Client: The target is a ubiquitin-like domain-containing protein from Plasmodium. What is its site like?

Consultant: It spans helices and loops, mixing hydrophobic patches with acidic side chains. Every structure and outcome here is computed, and none rests on a measurement.

Client: Here is the target: MAHFFKGSISLPMEEDKKNKNIENEEQIKILFHLPNGDIETVYENLSIEVGYLKLKLSKSLQKPYDKFNLLYNNNIMIDPLSIIDIIKAKRESIDIYVNFIE

And here is the starting antibody Fv: VH: QVQLVQSGAEVKKPGSSVKVSCKASGYTFDLLVISWVRQAPGQGLEWMGRIIIISDITNYAQKFQGRVTITADKSTSTAYMELSSLRSEDTAVYYCARTDLRKPSGYALDYWGQGTTVTVSS VL: QSVLTQPPSASGTPGQRVTISCSGSSSNTGPPYINWYQQLPGTAPKLLIYDNNKRPRGVPDRFSGSKSGTSASLAISGLQSEDEADYYCAAYDLSLSAWVFGGGIKLTVL

The predicted pose of the binder on its target:
């Protein structure tokens, strides 16, 4: 069974999201596979919303939010879902592919 | 055919709680996000919170944090919103609204319940 | 924090085109998309426009949406008496996982 909570760790954007299911501050290592072949590694709470993950990556890559998709197991990740909704079970790390849209 | 059918009107005293139901039909309930939005008389729309049905993850607007609880019962395809410590300013029509996760732009509130009038008076 | 500002009212006559505005201090914390909701008197809101300019099935094409920068507009061409309603713009704040609604604009058809 997956456990979710959002912690009160002092990072402004992530800390603004204090609504949560209590048990789930577990983090997962995410390997973002960029179209140029680079891999960007981040750690995120399992409860992070895909749309928010995209927004953070959009800022990091300086790529508009609506000009890329995130893929897990060749499926487009749906913005309102959390990571745990998509991966179905806790894992130490996952591979997410970034697909640019023209 | 999609429908969200809400429970009937309620009259409550200050300090009490109200629990409004929202029964979904005509869809796969697990693939929905259910939001709750209220509207005080003569006022605009105010988002209260939402639940992602498949995971039971909730988010509440800061104004209602600590007073609102949103839950769902998958076996009856019904979402609930409970608001505690009621005050006269909580008098409003309370709507449930859905987001269908199968759609590409998955945040729109594309179907709304009929609304539930809650009156808080002493 | 995201704030959506709408004028409190607007008016038009049947057959005309009216434009309803929505101004945001919209931040880089949300998707770039604005939705529009129509609320007829005594009824629940109805999704009119999503993702700035897309119409759900059943919404007449005389309703159109646009967005430029932090400003969004809803245009209604061929204005009809049944278009008299309140209109709300909305944006989803991704950092708060929360919807933000504009204050609404009452459209009167004269």
């Amino acid at each position: 069974m997956a456990h979710f909570f959002k912690g009160s760790i002092s990072l402004p954007m992530e800390e603004d999201k204090k609504n949560k299911n209590i048990e789930n501050e577990e983090q997962i290592k995410i390997l973002f596979h960029l179209p140029n072949g680079d891999i960007e590694t981040v750690y995120e709470n399992l409860s992070i919303e895909v749309g928010y993950l995209k927004l953070k990556l959009s800022k990091s890559l300086q790529k508009p939010y609506d000009k890329f998709n995130l893929l897990y197991n060749n499926n487009i990740m749906i913005d309102p879902l959390s990571i745990i909704d998509i991966i179905k079970a806790k894992r130490e790390s996952i591979d997410i592919y970034v697909n640019f849209i023209e | 055919q999609v429908q969200l059918v809400q429970s009937g009107a309620e009259v409550k005293k200050p300090g009490s709680s109200v629990k409004v139901s929202c029964k979904a039909s005509g869809y796969t309930f697990d693939l929905l996000v259910i939001s709750w939005v209220r509207q005080a008389p003569g006022q605009g729309l105010e988002w209260m919170g939402r639940i992602i049905i498949i995971s039971d993850i909730t988010n509440y607007a800061q104004k209602f944090q600590g007073r609102v609880t949103i839950t769902a019962d998958k076996s009856t395809s019904t979402a609930y919103m409970e608001l505690s410590s009621l005050r006269s300013e909580d008098t409003a029509v309370y709507y449930c609204a859905r987001t269908d996760l199968r759609k590409p732009s998955g945040y729109a509130l594309d179907y709304w319940g009929q609304g539930t009038t809650v009156t808080v008076s002493s | 924090q995201s704030v959506l500002t709408q004028p409190p009212s607007a008016s038009g006559t049947p057959g005309q085109r009216v434009t309803i505005s929505c101004s945001g201090s919209s931040s880089n914390t949300g998707p770039p998309y604005i939705n529009w909701y129509q609320q007829l008197p005594g009824t629940a809101p109805k999704l009119l426009i999503y993702d700035n300019n897309k119409r759900p099935r059943g919404v007449p094409d005389r309703f159109s949406g646009s967005k430029s920068g932090t400003s969004a507009s809803l245009a209604i061409s061929g204005l009809q008496s049944e278009d008299e309603a309140d209109y709300y713009c909305a944006a989803y704040d991704l950092s708060l996982s929360a919807w933000v609604f504009g204050g609404g604009i009452k459209l009167t058809v004269l």

How do they meet?

Consultant: Numbering is sequential along each chain. Binder residues carry HC or LC for heavy or light chain; unprefixed residues are the target's. E49 forms a salt bridge with HC R50 and hydrogen bonds with HC Y107, LC Y92 and LC S97. Around it, HC loops reach P80, L81 and D85, while LC loops cover Y52, L55 and Y65.

Client: I need a binder at least as good as the template, the best design so far. Take HC I to V at position 52 and LC N to E at position 28. The isoleucine grazes P80, L81 and D85; the asparagine, L55 and K59. Does this candidate clear that bar?

Consultant: Yes, it is predicted to surpass it, and becomes the template. The valine keeps those faint contacts, LC E28 gains a backbone hydrogen bond with K59, and the binder shifts so HC Q65 bonds to N21. The added bonds may help, but neither substitution is isolated.

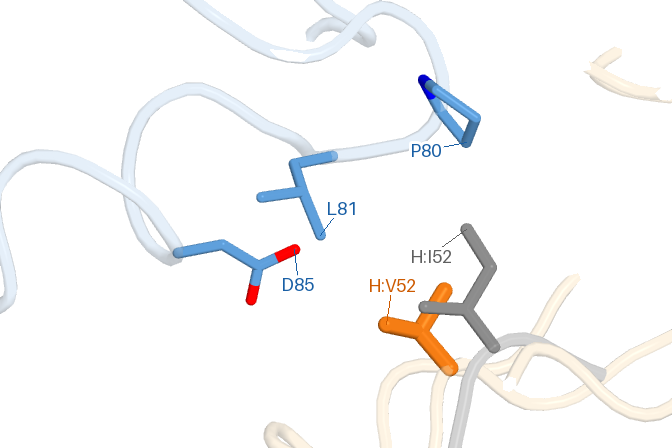
HC I to V at position 52 near P80, L81 and D85, with the old side chain gray, the new orange and target residues blue. In every panel, a dashed line is a polar contact in that particular model; the text goes by what most predictions agree on, which may be fewer bonds.

Client: True or false: LC L to I at position 94 with L to Y at position 96 would outperform the template. LC L94 packs against G51, Y52, L55 and Y65; LC L96 has no lasting contact.

Consultant: False, it is predicted to underperform. The binder shifts, the isoleucine meets only E49 and Y52, the tyrosine finds no steady partner, and LC S95 loses Y52. Branching near the backbone may fit position 94 poorly.

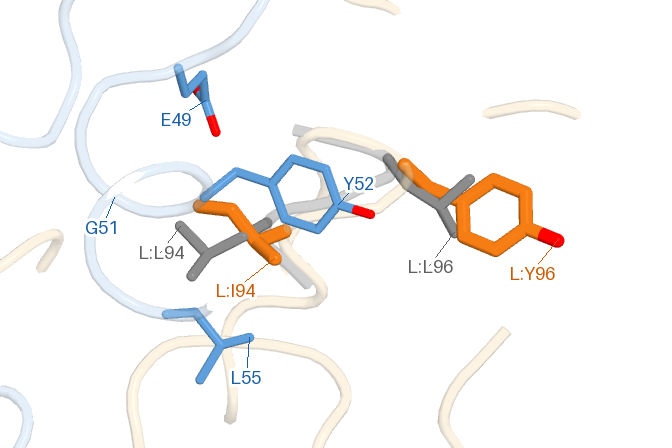
LC L to I at position 94 and L to Y at position 96, with E49, G51, Y52 and L55.

Client: Consider HC S to R at position 55 and Y to N at position 107, plus LC E to Y at position 28 and L to M at position 96. HC S55 bonds to D85, LC E28 to K59, and HC Y107 engages E49, D79 and P80. Better, worse or the same?

Consultant: Far worse, with no reliable binding mode predicted. Losing the HC tyrosine's ring and hydroxyl is one plausible cause.

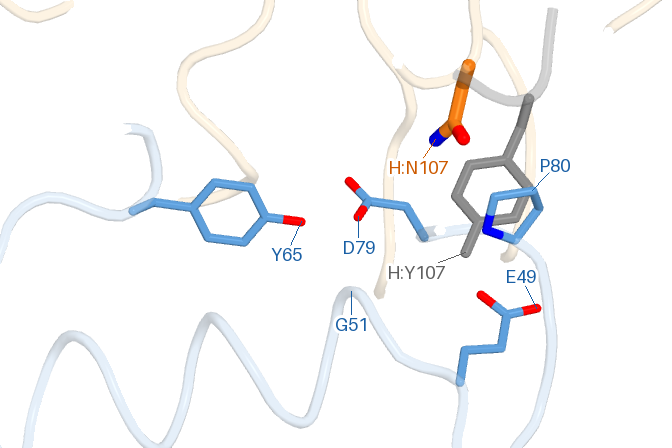
HC Y to N at position 107, with E49, D79 and P80.

Client: Rate HC I to Y at position 57 with LC G to N at position 30, L to I at position 96 and S to D at position 97. HC I57 brushes S82, I84 and D85, LC G30 brushes L55, and LC S97 bonds to E49.

Consultant: Very harmful, most likely; the modelled placement becomes uncertain. An aspartate beside E49 could repel it.

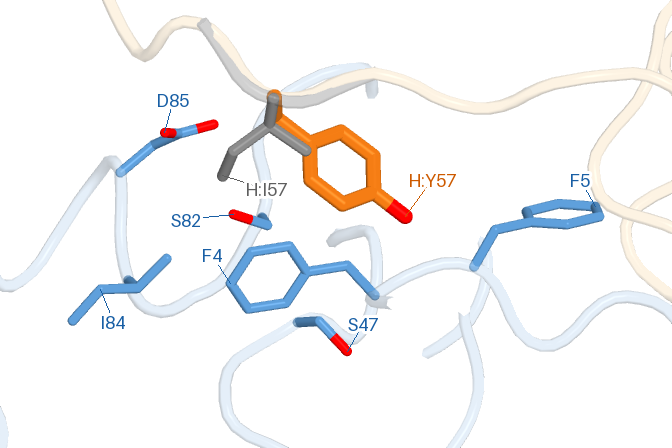
HC I to Y at position 57, with S82, I84 and D85.

Client: Quick check on LC Y to P at position 33 and S to K at position 95. The tyrosine skims Y65 and D66; the serine rests on Y52. Gain, loss or wash?

Consultant: A large predicted loss, leaving no trustworthy contacts to explain it. Proline might distort CDR-L1.

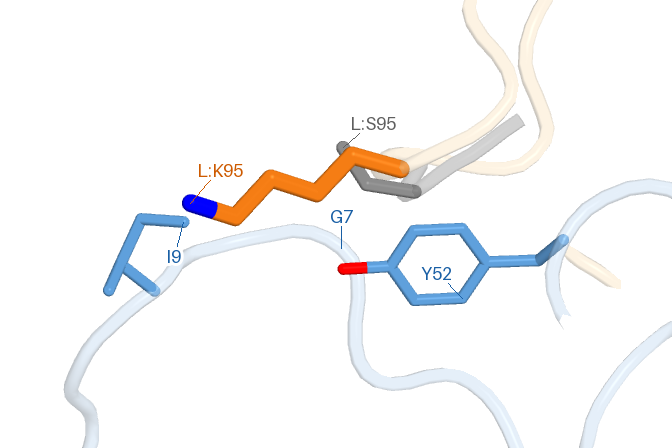
LC S to K at position 95, with G7, I9 and Y52.

Client: LC E to M at position 28 and L to W at position 94 replace K59's partner and the leucine against G51, Y52, L55 and Y65. Is that at least as good as the template?

Consultant: No, it is expected to fall short. Methionine loses K59, and tryptophan keeps the leucine's contacts except Y65. The binder shifts, bringing LC P31 onto L55 but parting HC Q65 from N21. The lost hydrogen bonds may outweigh the new packing.

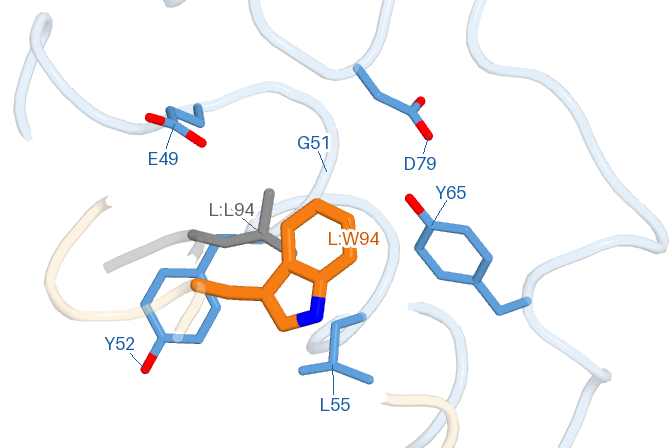
LC L to W at position 94, with G51, Y52, L55 and Y65.

Client: Take HC L to T at position 101 with LC E to N at position 28, Y to G at position 33 and L to V at position 94. HC L101 covers I78, P80 and L81; the LC residues reach K59, Y65 and the Y52 patch. True or false: this beats the template.

Consultant: False, it is predicted to do far worse, with no settled orientation. Smaller side chains probably strip packing from both chains.

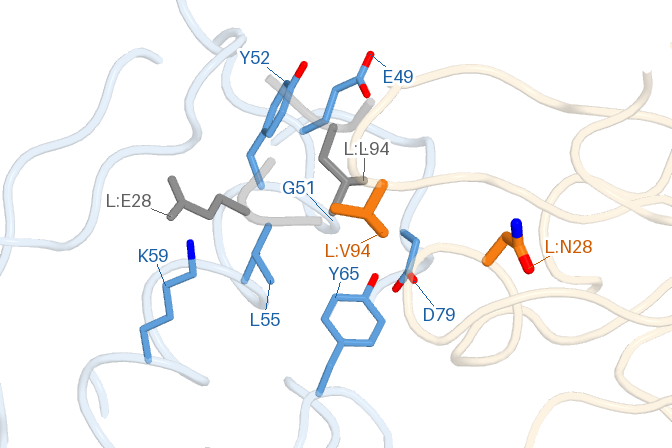
LC L to V at position 94 and E to N at position 28, with Y52, L55, K59 and Y65.

Client: What about HC R to S at position 50 with LC P to F at position 32, L to M at position 96 and S to R at position 97? HC R50 and LC S97 hold E49; LC P32 lies against Y65. Better, worse or the same?

Consultant: Far worse, and the computed complex is unreliable. The E49 salt bridge may matter, and an arginine elsewhere does not rescue this combination.

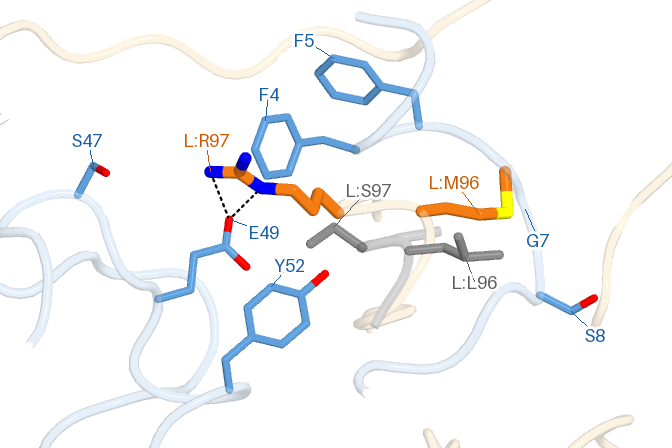
LC S to R at position 97 and L to M at position 96, with S47, E49 and Y52.

Client: Rate HC S to T at position 55 and I to A at position 57. The serine bonds to D85; the isoleucine grazes S82, I84 and D85.

Consultant: Strongly harmful, by prediction, with no dependable fit. Threonine's methyl might disturb the bond, or alanine might leave a gap.

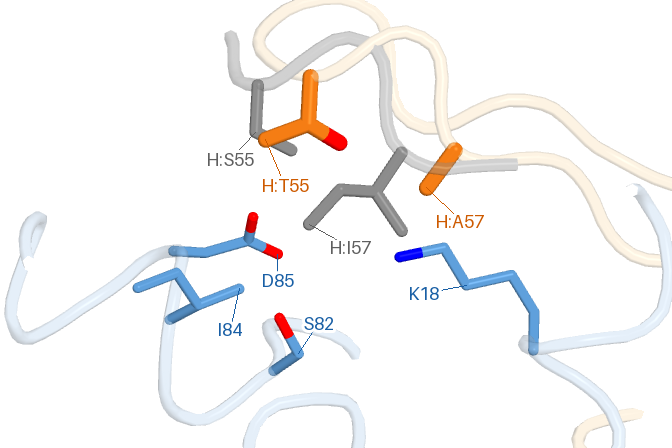
HC S to T at position 55 and I to A at position 57, with S82, I84 and D85.

Client: Now HC V to I at position 52, N to Y at position 59 and Y to N at position 107, with LC S to I at position 97. HC V52 skims the P80 area, HC N59 has no steady partner, and HC Y107 and LC S97 bond to E49. Gain, loss or wash?

Consultant: A large loss is expected, and the binder's placement is unclear. Removing two of E49's partners is a reasonable suspect.

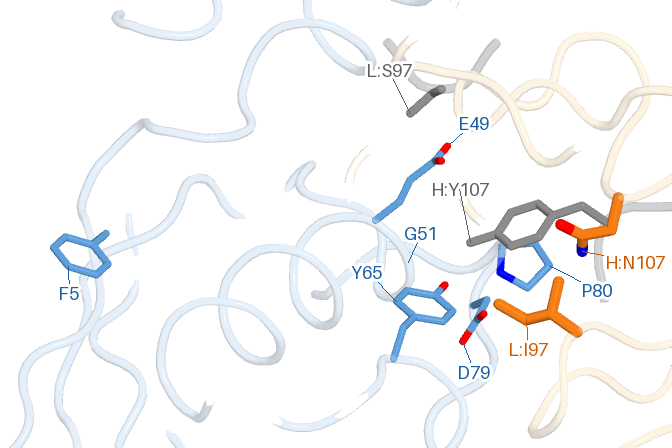
HC Y to N at position 107 and LC S to I at position 97, with E49, D79 and P80.

Client: HC R to V at position 50 and LC S to L at position 95 replace residues contacting E49 and Y52, respectively. Does this reach the template's level?

Consultant: No, it falls far short, with no credible modelled arrangement. Valine cannot pair with E49's charge, which may be why.

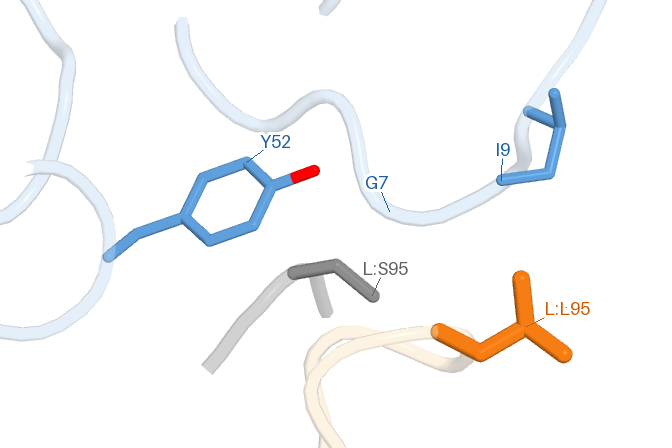
LC S to L at position 95, with G7, I9 and Y52.

Client: Take HC R to H at position 50, L to Y at position 101 and G to S at position 106, plus LC L to T at position 94. In order, the originals bridge to E49, cover P80, graze P80 and cover Y52. True or false: this outperforms the template.

Consultant: False, it is predicted to trail badly, without a clear binding geometry. Histidine, shorter and mostly neutral, probably replaces arginine poorly, though the other substitutions could contribute.

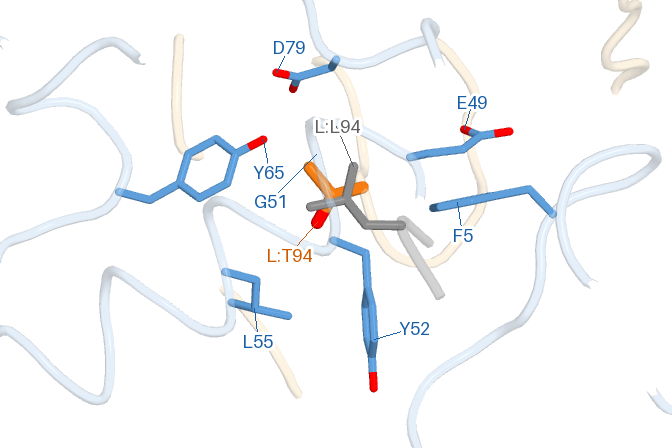
LC L to T at position 94, with G51, Y52, L55 and Y65.

Client: And just LC E to N at position 28 with L to V at position 94, where the originals contact K59 and the Y52 patch? Better, worse or the same?

Consultant: Far worse in prediction, with no convincing fit even though HC L101 and LC Y33 remain. Valine, like isoleucine and threonine, branches near the backbone, which may be the shared problem at position 94.

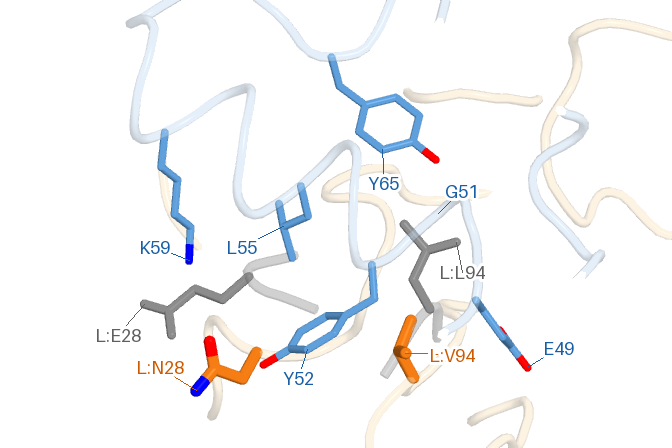
LC L to V at position 94 and E to N at position 28, with Y52, L55 and K59.

Client: Rate HC S to K at position 55 with LC S to V at position 97. These serines bond to D85 and E49, respectively.

Consultant: Very harmful, most likely; no stable placement is predicted. Valine lacks the hydroxyl, and lysine may be too long despite its attraction to D85.

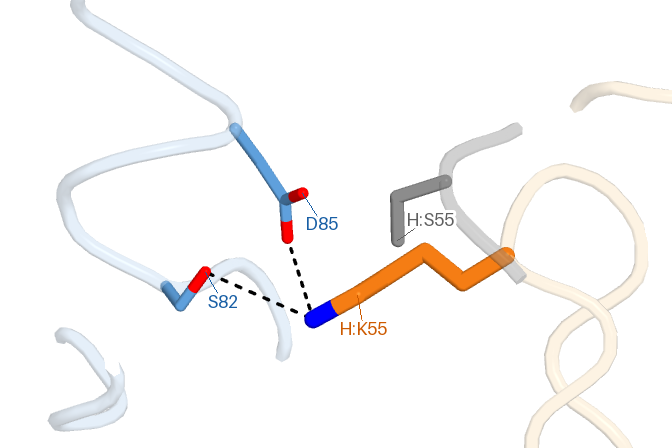
HC S to K at position 55, with S82 and D85.

Client: Quick check on HC I to R at position 57 and LC L to R at position 96. The isoleucine brushes S82, I84 and D85; the leucine holds nothing steadily. Gain, loss or wash?

Consultant: A predicted gain, and both enter the template. HC R57 hydrogen-bonds to S82 and forms a salt bridge with D85, while the binder shifts and HC Q65 loses N21. LC R96 finds no lasting partner, so the contacts suggest charge pairing at D85, without isolating it.

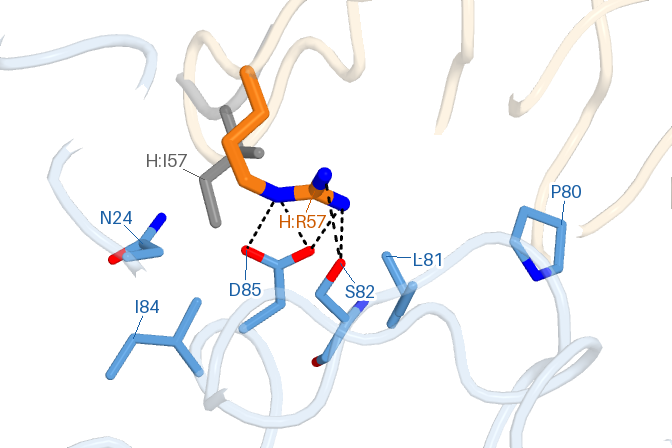
HC I to R at position 57, with S82, I84 and D85.

Client: Consider HC V to I at position 52 with LC G to W at position 30, Y to F at position 92 and L to Y at position 94. HC V52 grazes P80, L81 and D85, LC G30 grazes L55, LC Y92 bonds to E49, and LC L94 covers G51, Y52, L55 and Y65. Does this clear the new bar?

Consultant: Yes, it is predicted to surpass it, and all four carry forward. HC I52 and LC W30 still touch only lightly, LC F92 packs against E49 without the hydrogen bond, and LC Y94 covers E49, G51 and Y52. Elsewhere, HC L31, HC I54 and HC S55 gain packing with L11, M13 and D85, respectively, while HC L101 loses L81 and HC Y107 loses E49. Broader packing may outweigh those losses, but no single substitution earns the credit.

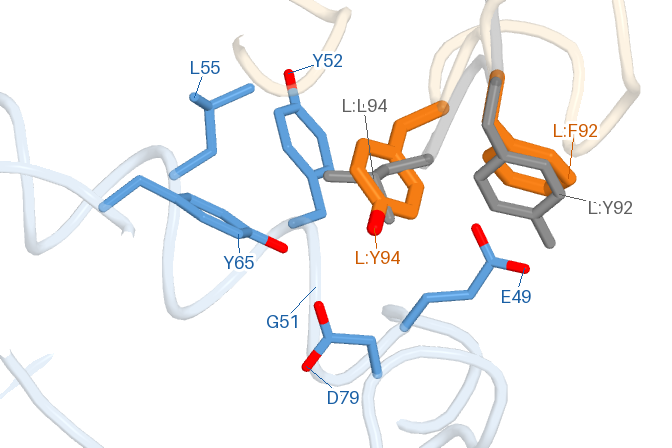
LC L to Y at position 94 and Y to F at position 92, with E49, G51 and Y52.

Client: Now LC S to R at position 27, P to G at position 32, Y to F at position 94 and S to A at position 97. LC S27 skims L55 and K59, LC P32 meets Y65, LC Y94 covers E49, G51 and Y52, and LC S97 now only brushes E49. True or false: this beats the template.

Consultant: False, it is expected to do far worse. Arginine finds no steady partner, glycine leaves Y65 and grazes L55, phenylalanine trades E49 for L55, and alanine still brushes E49. The shifted binder gains contacts with P80, E49 and D66, but loses HC L31's packing with L11 and hydrogen bonds to D85 and S82. Replacing rigid proline with glycine may loosen the loop.

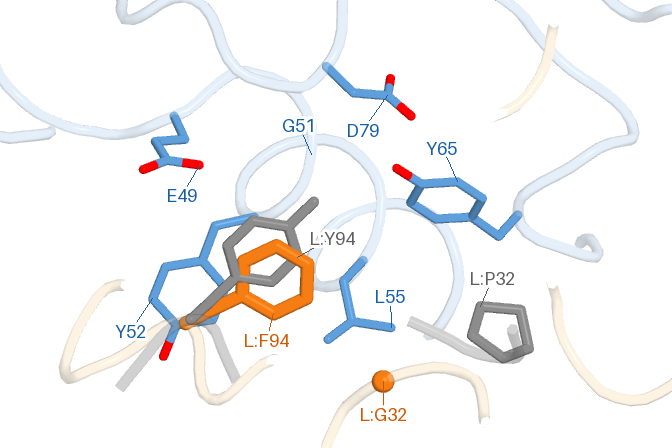
LC Y to F at position 94 and P to G at position 32, with E49, Y52, L55 and Y65.

Client: And HC R to K at position 57 with N to Y at position 59? The arginine engages S82, I84 and D85; the asparagine just reaches E49. Better, worse or the same?

Consultant: Far worse, as computed. Lysine keeps the hydrogen bond and salt bridge but loses the packing against I84 and D85. The tyrosine lies against E49, and as the binder shifts, HC Y107 regains its E49 bond and LC Y94 reaches L55. However, the packing recently gained by HC L31, HC I54 and HC S55 disappears. Charge alone seems insufficient, though either substitution could be responsible.

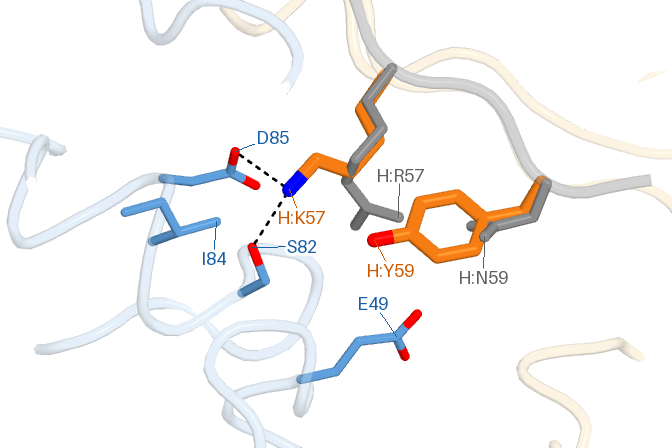
HC R to K at position 57 and N to Y at position 59, with E49, S82, I84 and D85.

Client: Which design is best overall?

Consultant: The current template, predicted to bind far better than the start: VH: QVQLVQSGAEVKKPGSSVKVSCKASGYTFDLLVISWVRQAPGQGLEWMGRIIIISDRTNYAQKFQGRVTITADKSTSTAYMELSSLRSEDTAVYYCARTDLRKPSGYALDYWGQGTTVTVSS VL: QSVLTQPPSASGTPGQRVTISCSGSSSETWPPYINWYQQLPGTAPKLLIYDNNKRPRGVPDRFSGSKSGTSASLAISGLQSEDEADYYCAAFDYSRSAWVFGGGIKLTVL

It differs from the start by HC R57, LC E28, LC W30, LC F92, LC Y94 and LC R96; HC position 52 is isoleucine again.

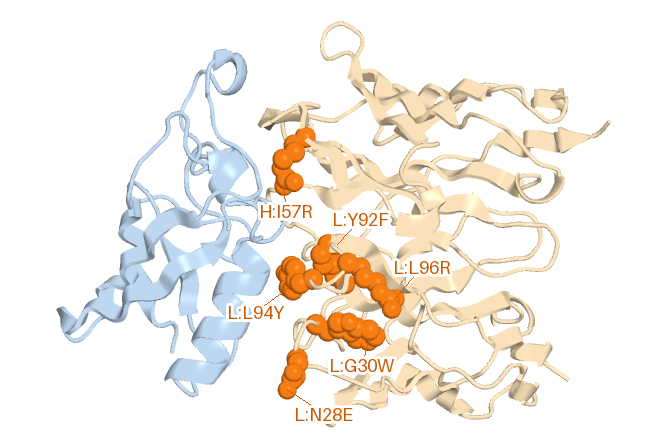
The whole final complex, with the target pale blue, the binder pale orange and side chains that differ from the start as orange spheres.

Client: So what does this target want?

Consultant: The predictions favor arginines facing its acids, HC R50 at E49 and HC R57 at D85, with small, polar HC S55 also bonding to D85. They favor hydrophobic cover around these: HC L101 and HC Y107 over I78 and P80, and HC L31 and HC I54 over the L11 and M13 patch. On the other chain, they favor aromatic LC F92 and LC Y94 around E49 and Y52, LC P31, LC P32 and LC Y33 against Y65, and LC E28 by K59.

They disfavor candidates that remove HC R50, enlarge HC S55, shrink HC Y107, replace LC P32 or LC S97, or put a beta-branched side chain at LC position 94. Those substitutions all come in combinations, so each warning is an inference.